The target was a four helix bundle protein from a Flavobacteriales bacterium.

Target sequence: MPLHFDNVRKAVHAMLNDVVEQGFKHSLEFPNDSESAHKIIENANTSLTDIINFARKDNLMHNADVKQEAFRHTIKQAEKTSLKLLSEIQQMRRHQIMTKHKLKKSDLVTK

Starting minibinder sequence: DLTDEEILEIFSKAVEEFKSGPASYESVKAVMFAIRSVMSEDESLSESTKTALKALFKELFDLLVEVYQKSKQ

Predicted structure:
């Protein structure tokens, strides 16, 4: 089934909205680290705008086969960006959990 | 079609209403996603308008965290 601009736009929004939701979840769980999550969310917002603009340029192509390949590449770019940013959020989460464990050890040592 | 000034007024008013009245996690989040939609879809926004919308998004993000934390008390 051929891709249309609206299909691409919706897919890109869905993938980058997932990043924003996970950034919110991190901020709610670790409020002291909310600024780190905000930076990832801003990156997701910027990427959303940039990738939608790529899709608009793809949509202007005259050759149907070339346009279809361009749309698929744009979706893969959004997927790659989403996975990278989700991985960064998971790394931030792992760091927060490890920091929490260090503080517990310090409390036990200090009488 | 809305002008840059009309867009900023709509979102600024929403932020002020959340600060001075009831705010829920879902309502704040909905406005945040609306700002994202406008910024990604409206090619005619000036750079100063984009900067202001980013600032409003940040205000809403801080409010989102605050609203959630208060609901847990």
């Amino acid at each position: 089934m051929p891709l249309h601009f609206d299909n691409v736009r919706k897919a890109v929004h869905a993938m980058l909205n997932d990043v924003v939701e996970q950034g919110f979840k991190h901020s709610l769980e670790f409020p002291n680290d909310s600024e780190s999550a905000h930076k990832i969310i801003e990156n997701a917002n910027t990427s959303l705008t940039d990738i939608i603009n790529f899709a608009r340029k793809d949509n202007l192509m005259h050759n149907a086969d070339v346009k279809q390949e361009a749309f698929r590449h744009t979706i893969k770019q959004a997927e790659k960006t989403s996975l990278k940013l989700l991985s960064e959020i998971q790394q931030m989460r792992r760091h927060q959990i490890m920091t929490k464990h260090k503080l517990k050890k310090s409390d036990l040592v200090t009488k | 079609d809305l002008t840059d000034e009309e867009i900023l007024e709509i979102f600024s008013k929403a932020v002020e209403e959340f600060k001075s009245g009831p705010a829920s996690y879902e309502s704040v989040k909905a406005v945040m996603f609306a700002i994202r939609s406008v910024m990604s879809e409206d090619e005619s926004l000036s750079e100063s308008t984009k900067t202001a919308l980013k600032a409003l998004f940040k205000e809403l993000f801080d409010l989102l965290v605050e609203v959630y934390q208060k609901s847990k008390q």

Nothing here was measured: every structure and every effect on binding is a computed prediction.

We begin with Y25A/E43S. The binder's Tyr25, on helix 2, rested against target Leu28, and its Glu43, in the following loop, lay against target Arg56. Relative to the starting design, our baseline, the pair made a far poorer predicted binder and was dropped. Neither small replacement kept a steady contact, and binder Lys29, Met32 and Phe33 all came off target Phe24. Either edit could have been responsible.

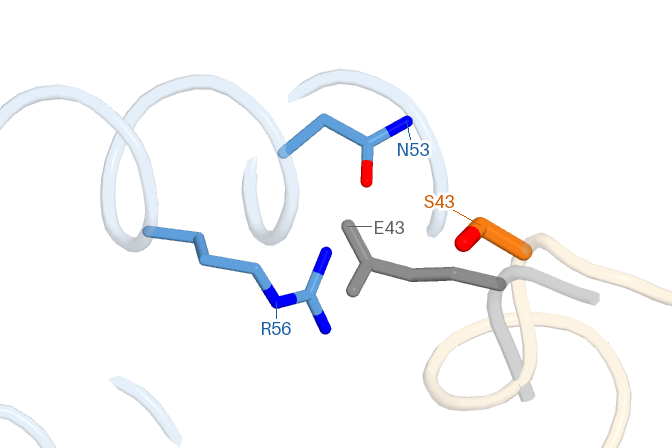
E43S beside target Asn53 and Arg56, with the old side chain gray, the new one orange and target residues blue. Only one of the repeated predictions is pictured each time, with dashes for its possible hydrogen bonds; the discussion ignores those that don't recur across predictions.

Round two, E41R/E43H, changed two glutamates facing target Arg56: Glu41 on helix 2 made a backbone hydrogen bond with it, and Glu43 leaned on it. The edits likely disfavored complex formation strongly, so the baseline stayed. Arg41 only grazed Arg56, and His43 found no partner. Removing negative charge and adding positive charge beside an arginine probably made a poor electrostatic match.

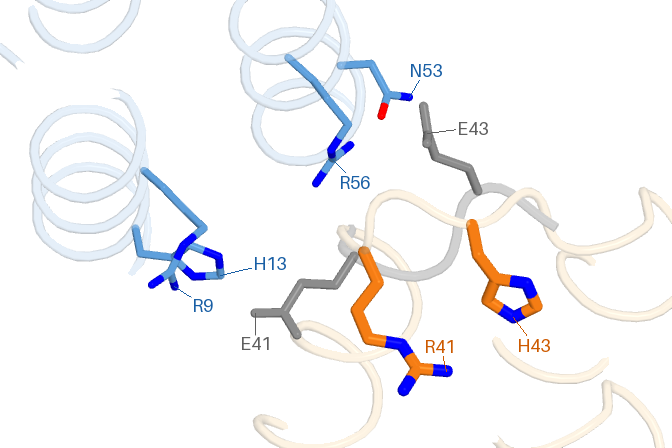
E41R and E43H with target Arg9, His13, Asn53 and Arg56.

Next came F33N/V65F. Phe33, on helix 2, spread across target Asn17, Val20, Glu21 and Phe24, while Val65, on helix 3, brushed target Ser27, Leu28 and Pro31. We would expect this variant to bind much more weakly than the baseline, and it was set aside. Asn33 hardly reached Phe24. Phe65 settled on Pro31, but that apparently could not replace the broad surface the ring at 33 had covered.

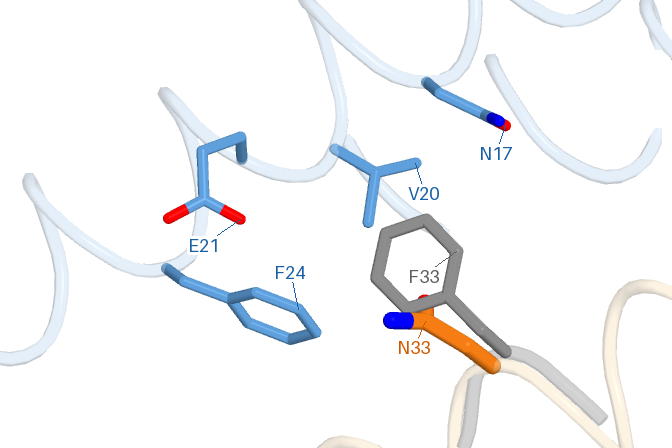
F33N with target Asn17, Val20, Glu21 and Phe24.

Y25F/E43R returned to the binder residues touching target Leu28 and Arg56, respectively. The substitutions sharply reduced predicted affinity and were discarded. The binder could not be placed reliably, so there were no contacts to read. Phe25 lacks only a hydroxyl, which makes the charge reversal beside Arg56 the more natural suspect, though it was not tested alone.

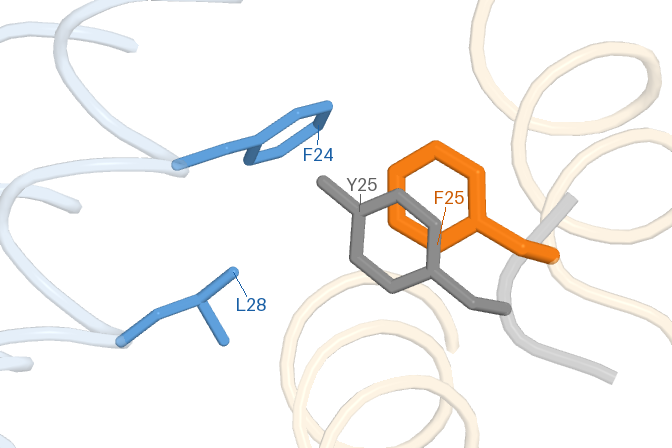
Y25F with target Phe24 and Leu28.

In round five, M39P/Y68R replaced Met39 on helix 2, which skimmed target Thr49, and Tyr68 on helix 3, which sat on target Leu28. The pair was predicted to weaken binding greatly and was not kept. Pro39 met Thr49 and Arg68 still reached Leu28, but binder Lys29 and Met32 left target Phe24. Proline lacks the backbone hydrogen that a helix relies on, so it may have distorted helix 2.

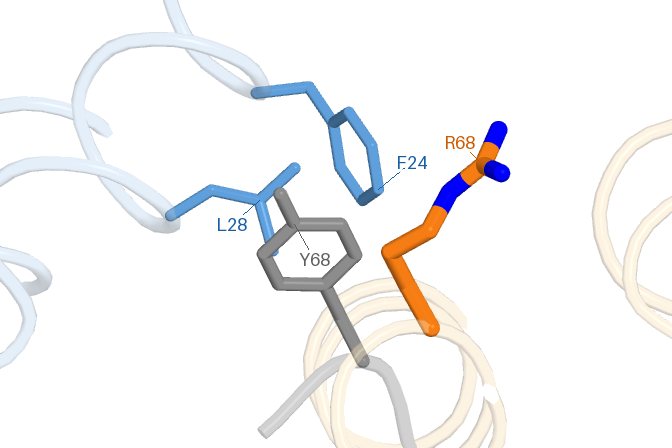
Y68R with target Phe24 and Leu28.

F61H/Y68H put two histidines on helix 3. Phe61 had nestled among target Phe24, Ser27, Ser34, His38 and Ile41, and Tyr68 against Leu28. Relative to the baseline, this made a better predicted binder, and it became the new baseline. His61 stayed against Phe24, Ser27 and His38 and added a hydrogen bond to Ser27, while His68 retained Leu28. Elsewhere, binder Val65 closed onto Ser27 and Glu43 formed a salt bridge with Arg56. A ring that can hydrogen bond plausibly suited the partly polar surroundings of position 61, although the two edits share the credit.

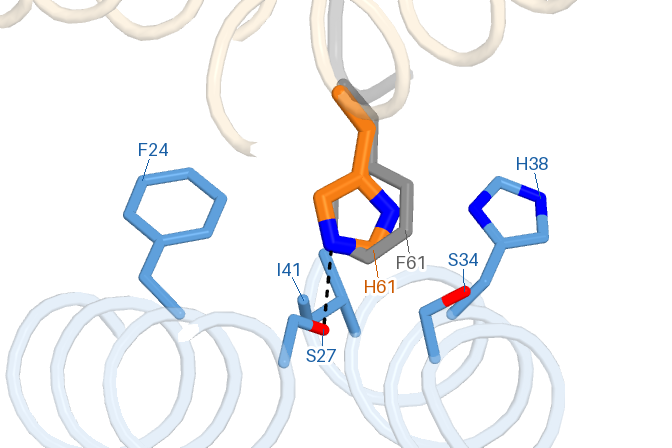
F61H among target Phe24, Ser27, Ser34, His38 and Ile41.

Round seven tried K29F/S40R, both on helix 2. Lys29 lay along target Phe24 and formed a salt bridge with Glu21; Ser40 touched target Leu48 and made a backbone hydrogen bond with Arg56. The edits likely disfavored complex formation severely, and the baseline held. No dependable binding arrangement emerged. Phenylalanine cannot form that salt bridge, and arginine may have been too bulky for the serine's place.

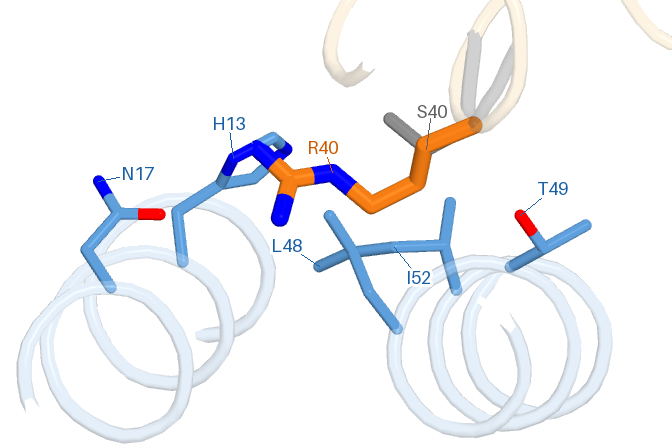
S40R, overlaid on the earlier design's pose, with target His13, Asn17, Leu48, Thr49 and Ile52.

Then came F33N/R36K. Phe33 covered target Asn17, Val20 and Phe24. A helical turn away, Arg36 hydrogen bonded to target Asn17 and Asn45 and pressed against Val20 and Asn45. We would expect weaker binding than the baseline's, so neither edit was retained. Asn33 made no lasting contact, and Lys36 kept the Asn17 bond but lost Val20 and the bond to Asn45. Leaving the nonpolar Val20 uncovered may have been part of the cost.

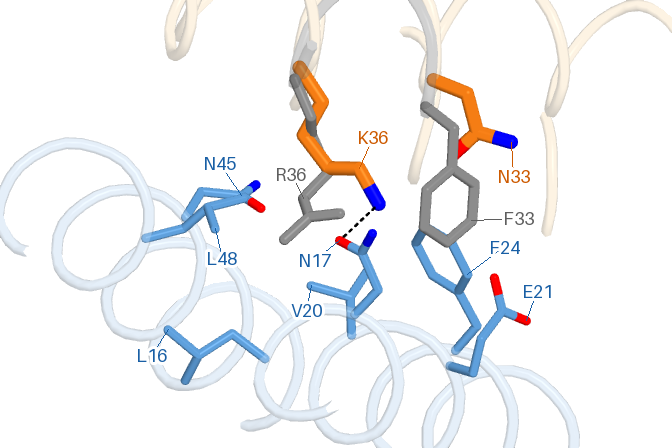
R36K and F33N with target Leu16, Asn17, Val20, Glu21, Phe24, Asn45 and Leu48.

R36I/S40A changed that same arginine, with its bonds to target Asn17 and Asn45, along with the serine beside target Leu48. The substitutions enhanced predicted affinity and were carried into the baseline. Ile36 gave up the hydrogen bonds but still lay against Val20 and Asn45, and Ala40 preserved both the Leu48 contact and the backbone bond to Arg56. Binder Glu41 also gained a salt bridge with target Arg9, and Phe57 reached target Phe24. Nonpolar side chains probably suited Val20 and Leu48, since burying them carries little penalty for shedding water.

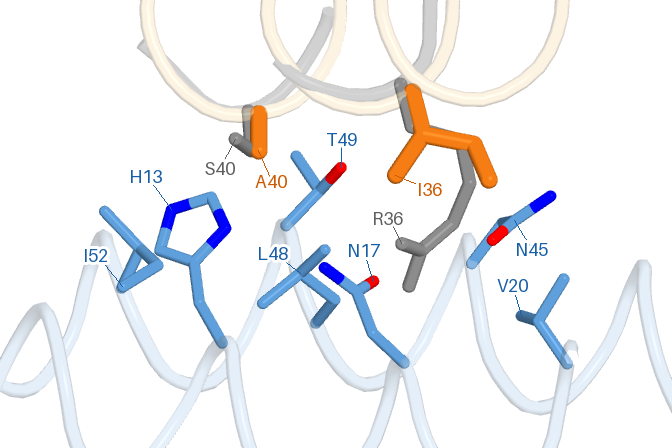
R36I and S40A with target His13, Asn17, Val20, Asn45, Leu48, Thr49 and Ile52.

In round ten, F33I/Q69W altered the ring spanning target Asn17, Val20, Glu21 and Phe24, and a helix 3 glutamine that only brushed target Leu28 and Pro31. The pair was predicted to weaken binding substantially and was dropped. Trp69 rested on Pro31 and hydrogen bonded to the Leu28 backbone, but Ile33 held nothing steadily. Hydrophobicity alone seemed insufficient at 33, where the ring's reach and flat shape probably mattered.

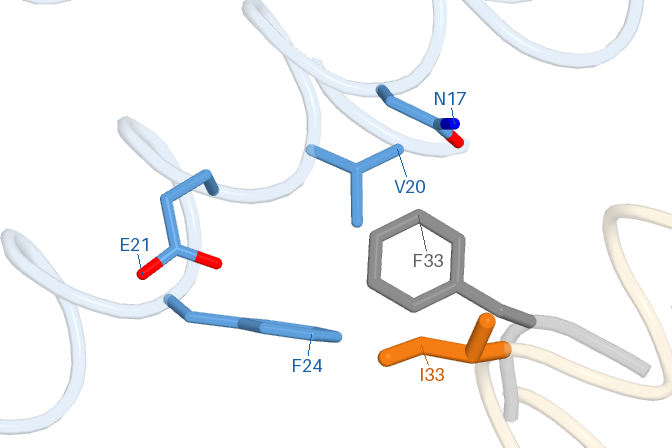
F33I with target Asn17, Val20, Glu21 and Phe24.

Y25A/S37N again removed the tyrosine on target Leu28, this time alongside a helix 2 serine with no steady partner. The result was a roughly equivalent predicted binder, and the baseline was unchanged. Ala25 lost its contact and Asn37 just grazed target His13, while binder Leu64 moved onto Leu28, perhaps compensating. Tyr25 therefore looked dispensable here. That casts suspicion on E43S in round one, although the baseline had since changed.

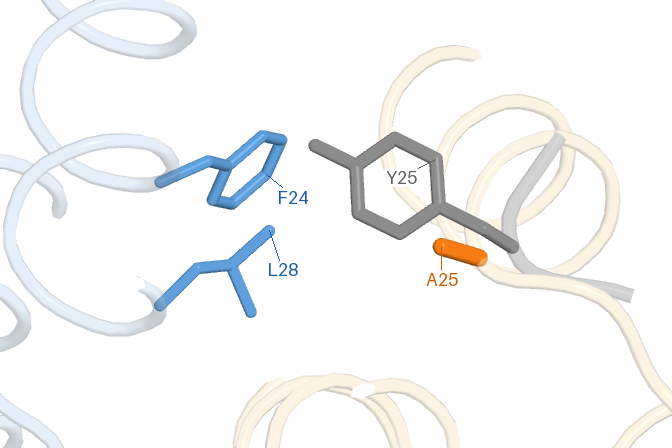
Y25A with target Phe24 and Leu28.

Round twelve was E41Q/L64E. Glu41 now formed salt bridges with target Arg9 and Arg56 and a hydrogen bond with His13, while Leu64, on helix 3, lay against target Phe24. The edits likely disfavored complex formation heavily and were rejected. The model gave no trustworthy placement. Neutral glutamine cannot form salt bridges, and glutamate is a poor partner for a phenyl ring, so either could have done the damage.

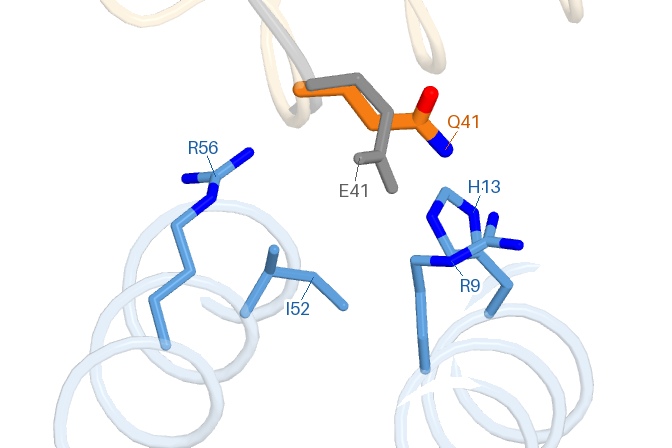
E41Q, overlaid on the earlier design's pose, with target Arg9, His13, Ile52 and Arg56.

E43M/L64I replaced the loop glutamate paired with target Arg56 and the leucine on target Phe24. We would expect much weaker binding than the baseline's, and we kept neither edit. Met43 lay against target Asn53 and Arg56 without a salt bridge, and Ile64 left Phe24, only skimming Leu28. Charge at 43 and shape at 64 may both have counted.

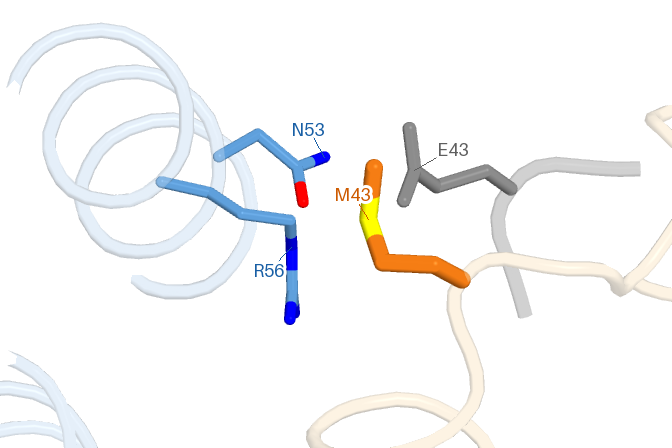
E43M with target Asn53 and Arg56.

Next, E41M/H61F exchanged the glutamate that engaged target Arg9, His13 and Arg56, and the histidine bonded to target Ser27. The substitutions greatly reduced predicted affinity, leaving the baseline in place. Met41 scarcely touched the glutamate's former partners. Phe61 regained target Ile41 but could not hydrogen bond to Ser27. The added nonpolar contact apparently did not repay the lost polar interactions.

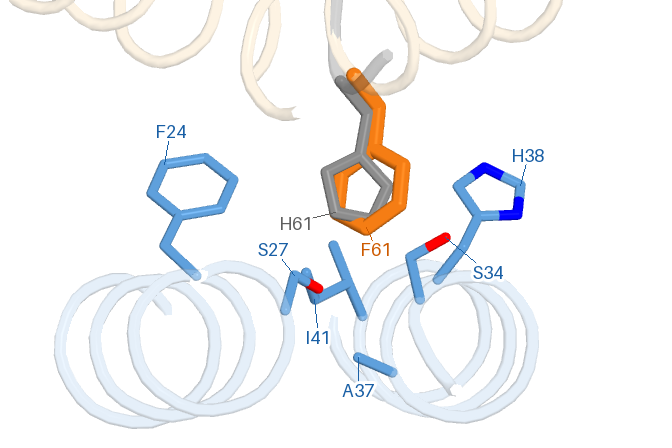
H61F among target Phe24, Ser27, Ser34, Ala37, His38 and Ile41.

Round fifteen tested I36N/K58R. Ile36 lay against target Val20 and Asn45; Lys58, on helix 3, touched target His38 and formed a salt bridge with Glu35. The pair was predicted to weaken binding and was not adopted. Arg58 reproduced the lysine's contacts, whereas Asn36 hydrogen bonded to Asn45 but lost Val20. As with lysine earlier, this suggested that covering Val20 mattered more than hydrogen bonding at 36.

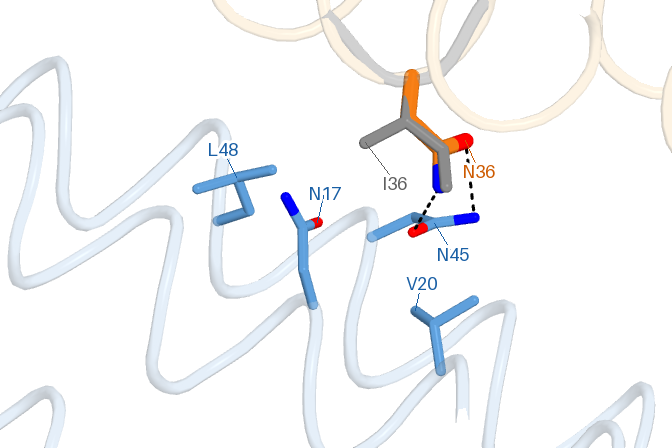
I36N with target Asn17, Val20, Asn45 and Leu48.

A40S/F57K changed the alanine beside target Leu48 and a helix 3 phenylalanine lying against target Phe24 and Ile41. Relative to the baseline, it made a far poorer predicted binder and was discarded. Ser40 kept the alanine's contacts. Lys57 traded its nonpolar partners for a salt bridge with target Glu42 and a hydrogen bond to Asn45, and binder His61 slipped off Phe24. Lost hydrophobic packing was the likelier cause.

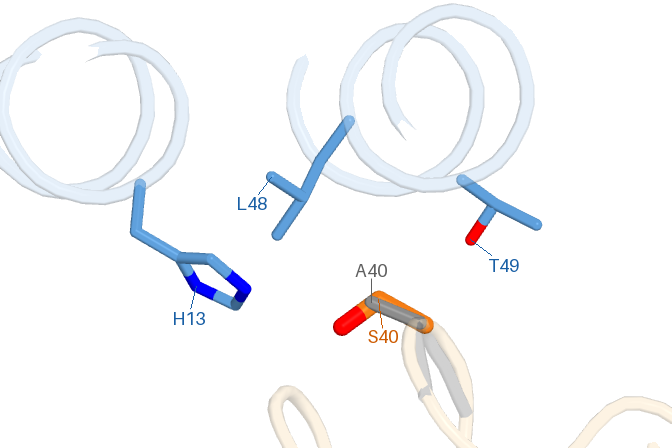
A40S with target His13, Leu48 and Thr49.

L64V/Q69E edited helix 3 at the leucine on target Phe24 and the glutamine brushing target Leu28 and Pro31. The edits likely disfavored complex formation strongly, so the baseline stood. Val64 still touched Phe24 and Glu69 met Pro31, so these contacts explain little. Farther off, the salt bridge between binder Glu41 and target Arg56 disappeared, perhaps because the binder had shifted.

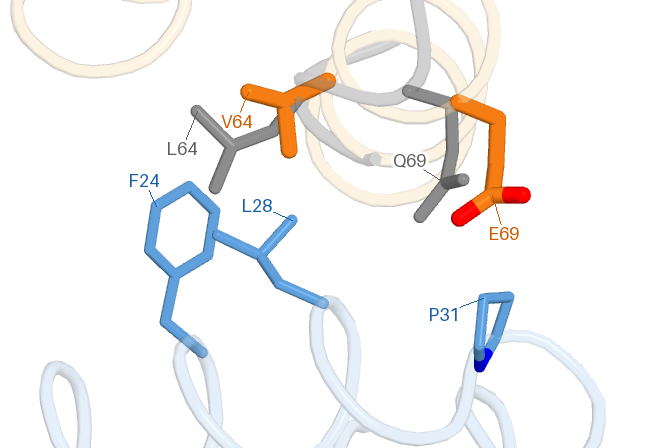
L64V and Q69E with target Phe24, Leu28 and Pro31.

F33W/K58M enlarged the ring over target Asn17, Val20, Glu21 and Phe24 and replaced the lysine paired with target Glu35. We would expect far weaker binding than the baseline's, and the pair was dropped. No reliable complex was modelled. Tryptophan may have been too large, and methionine could not balance Glu35, which also sat near the binder's negatively charged Asp62.

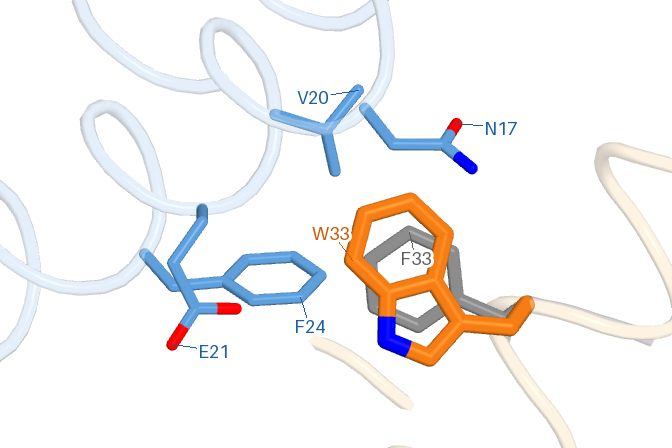
F33W with target Asn17, Val20, Glu21 and Phe24.

The best design overall was the one from round nine. It carried R36I/S40A/F61H/Y68H, had a confidently modelled interface and was predicted to bind better than the start.

Final sequence: DLTDEEILEIFSKAVEEFKSGPASYESVKAVMFAIISVMAEDESLSESTKTALKALFKELHDLLVEVHQKSKQ

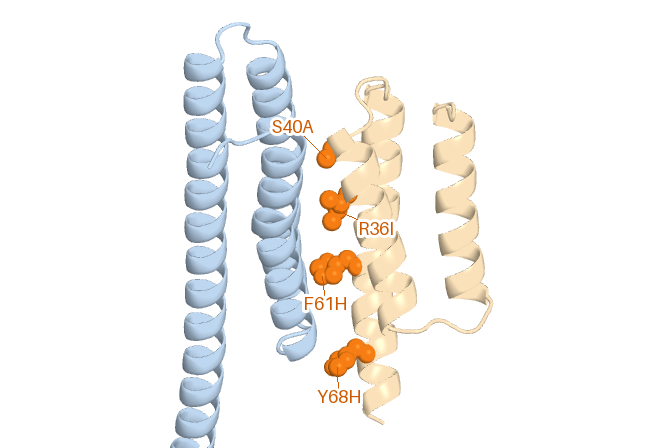
The final complex, with the target pale blue, the binder pale orange and the side chains that differ from the start as orange spheres.

So what did this target want? Edits always came in pairs, so each preference is an inference. The predictions favored nonpolar coverage of target Val20, Phe24, Ile41 and Leu48, supplied by phenylalanine at binder positions 33 and 57, isoleucine at 36, alanine at 40 and leucine at 64, with Met32 also on Phe24. They favored histidine at 61, where a ring could both pack and hydrogen bond to target Ser27, accompanied by histidine at 68 on Leu28.

Around that core, they favored complementary charges: binder Glu41 and Glu43 toward target Arg9 and Arg56, Lys29 toward Glu21, and a positive side chain at 58 toward Glu35. Binder Tyr25 appeared to have room for change. The things to avoid, by these predictions, were removing either glutamate, replacing Phe33 or Leu64 even with other nonpolar residues, putting proline or a bulky residue at 39 or 40 respectively, and giving up hydrophobic packing at 36 or 57 to gain a polar contact.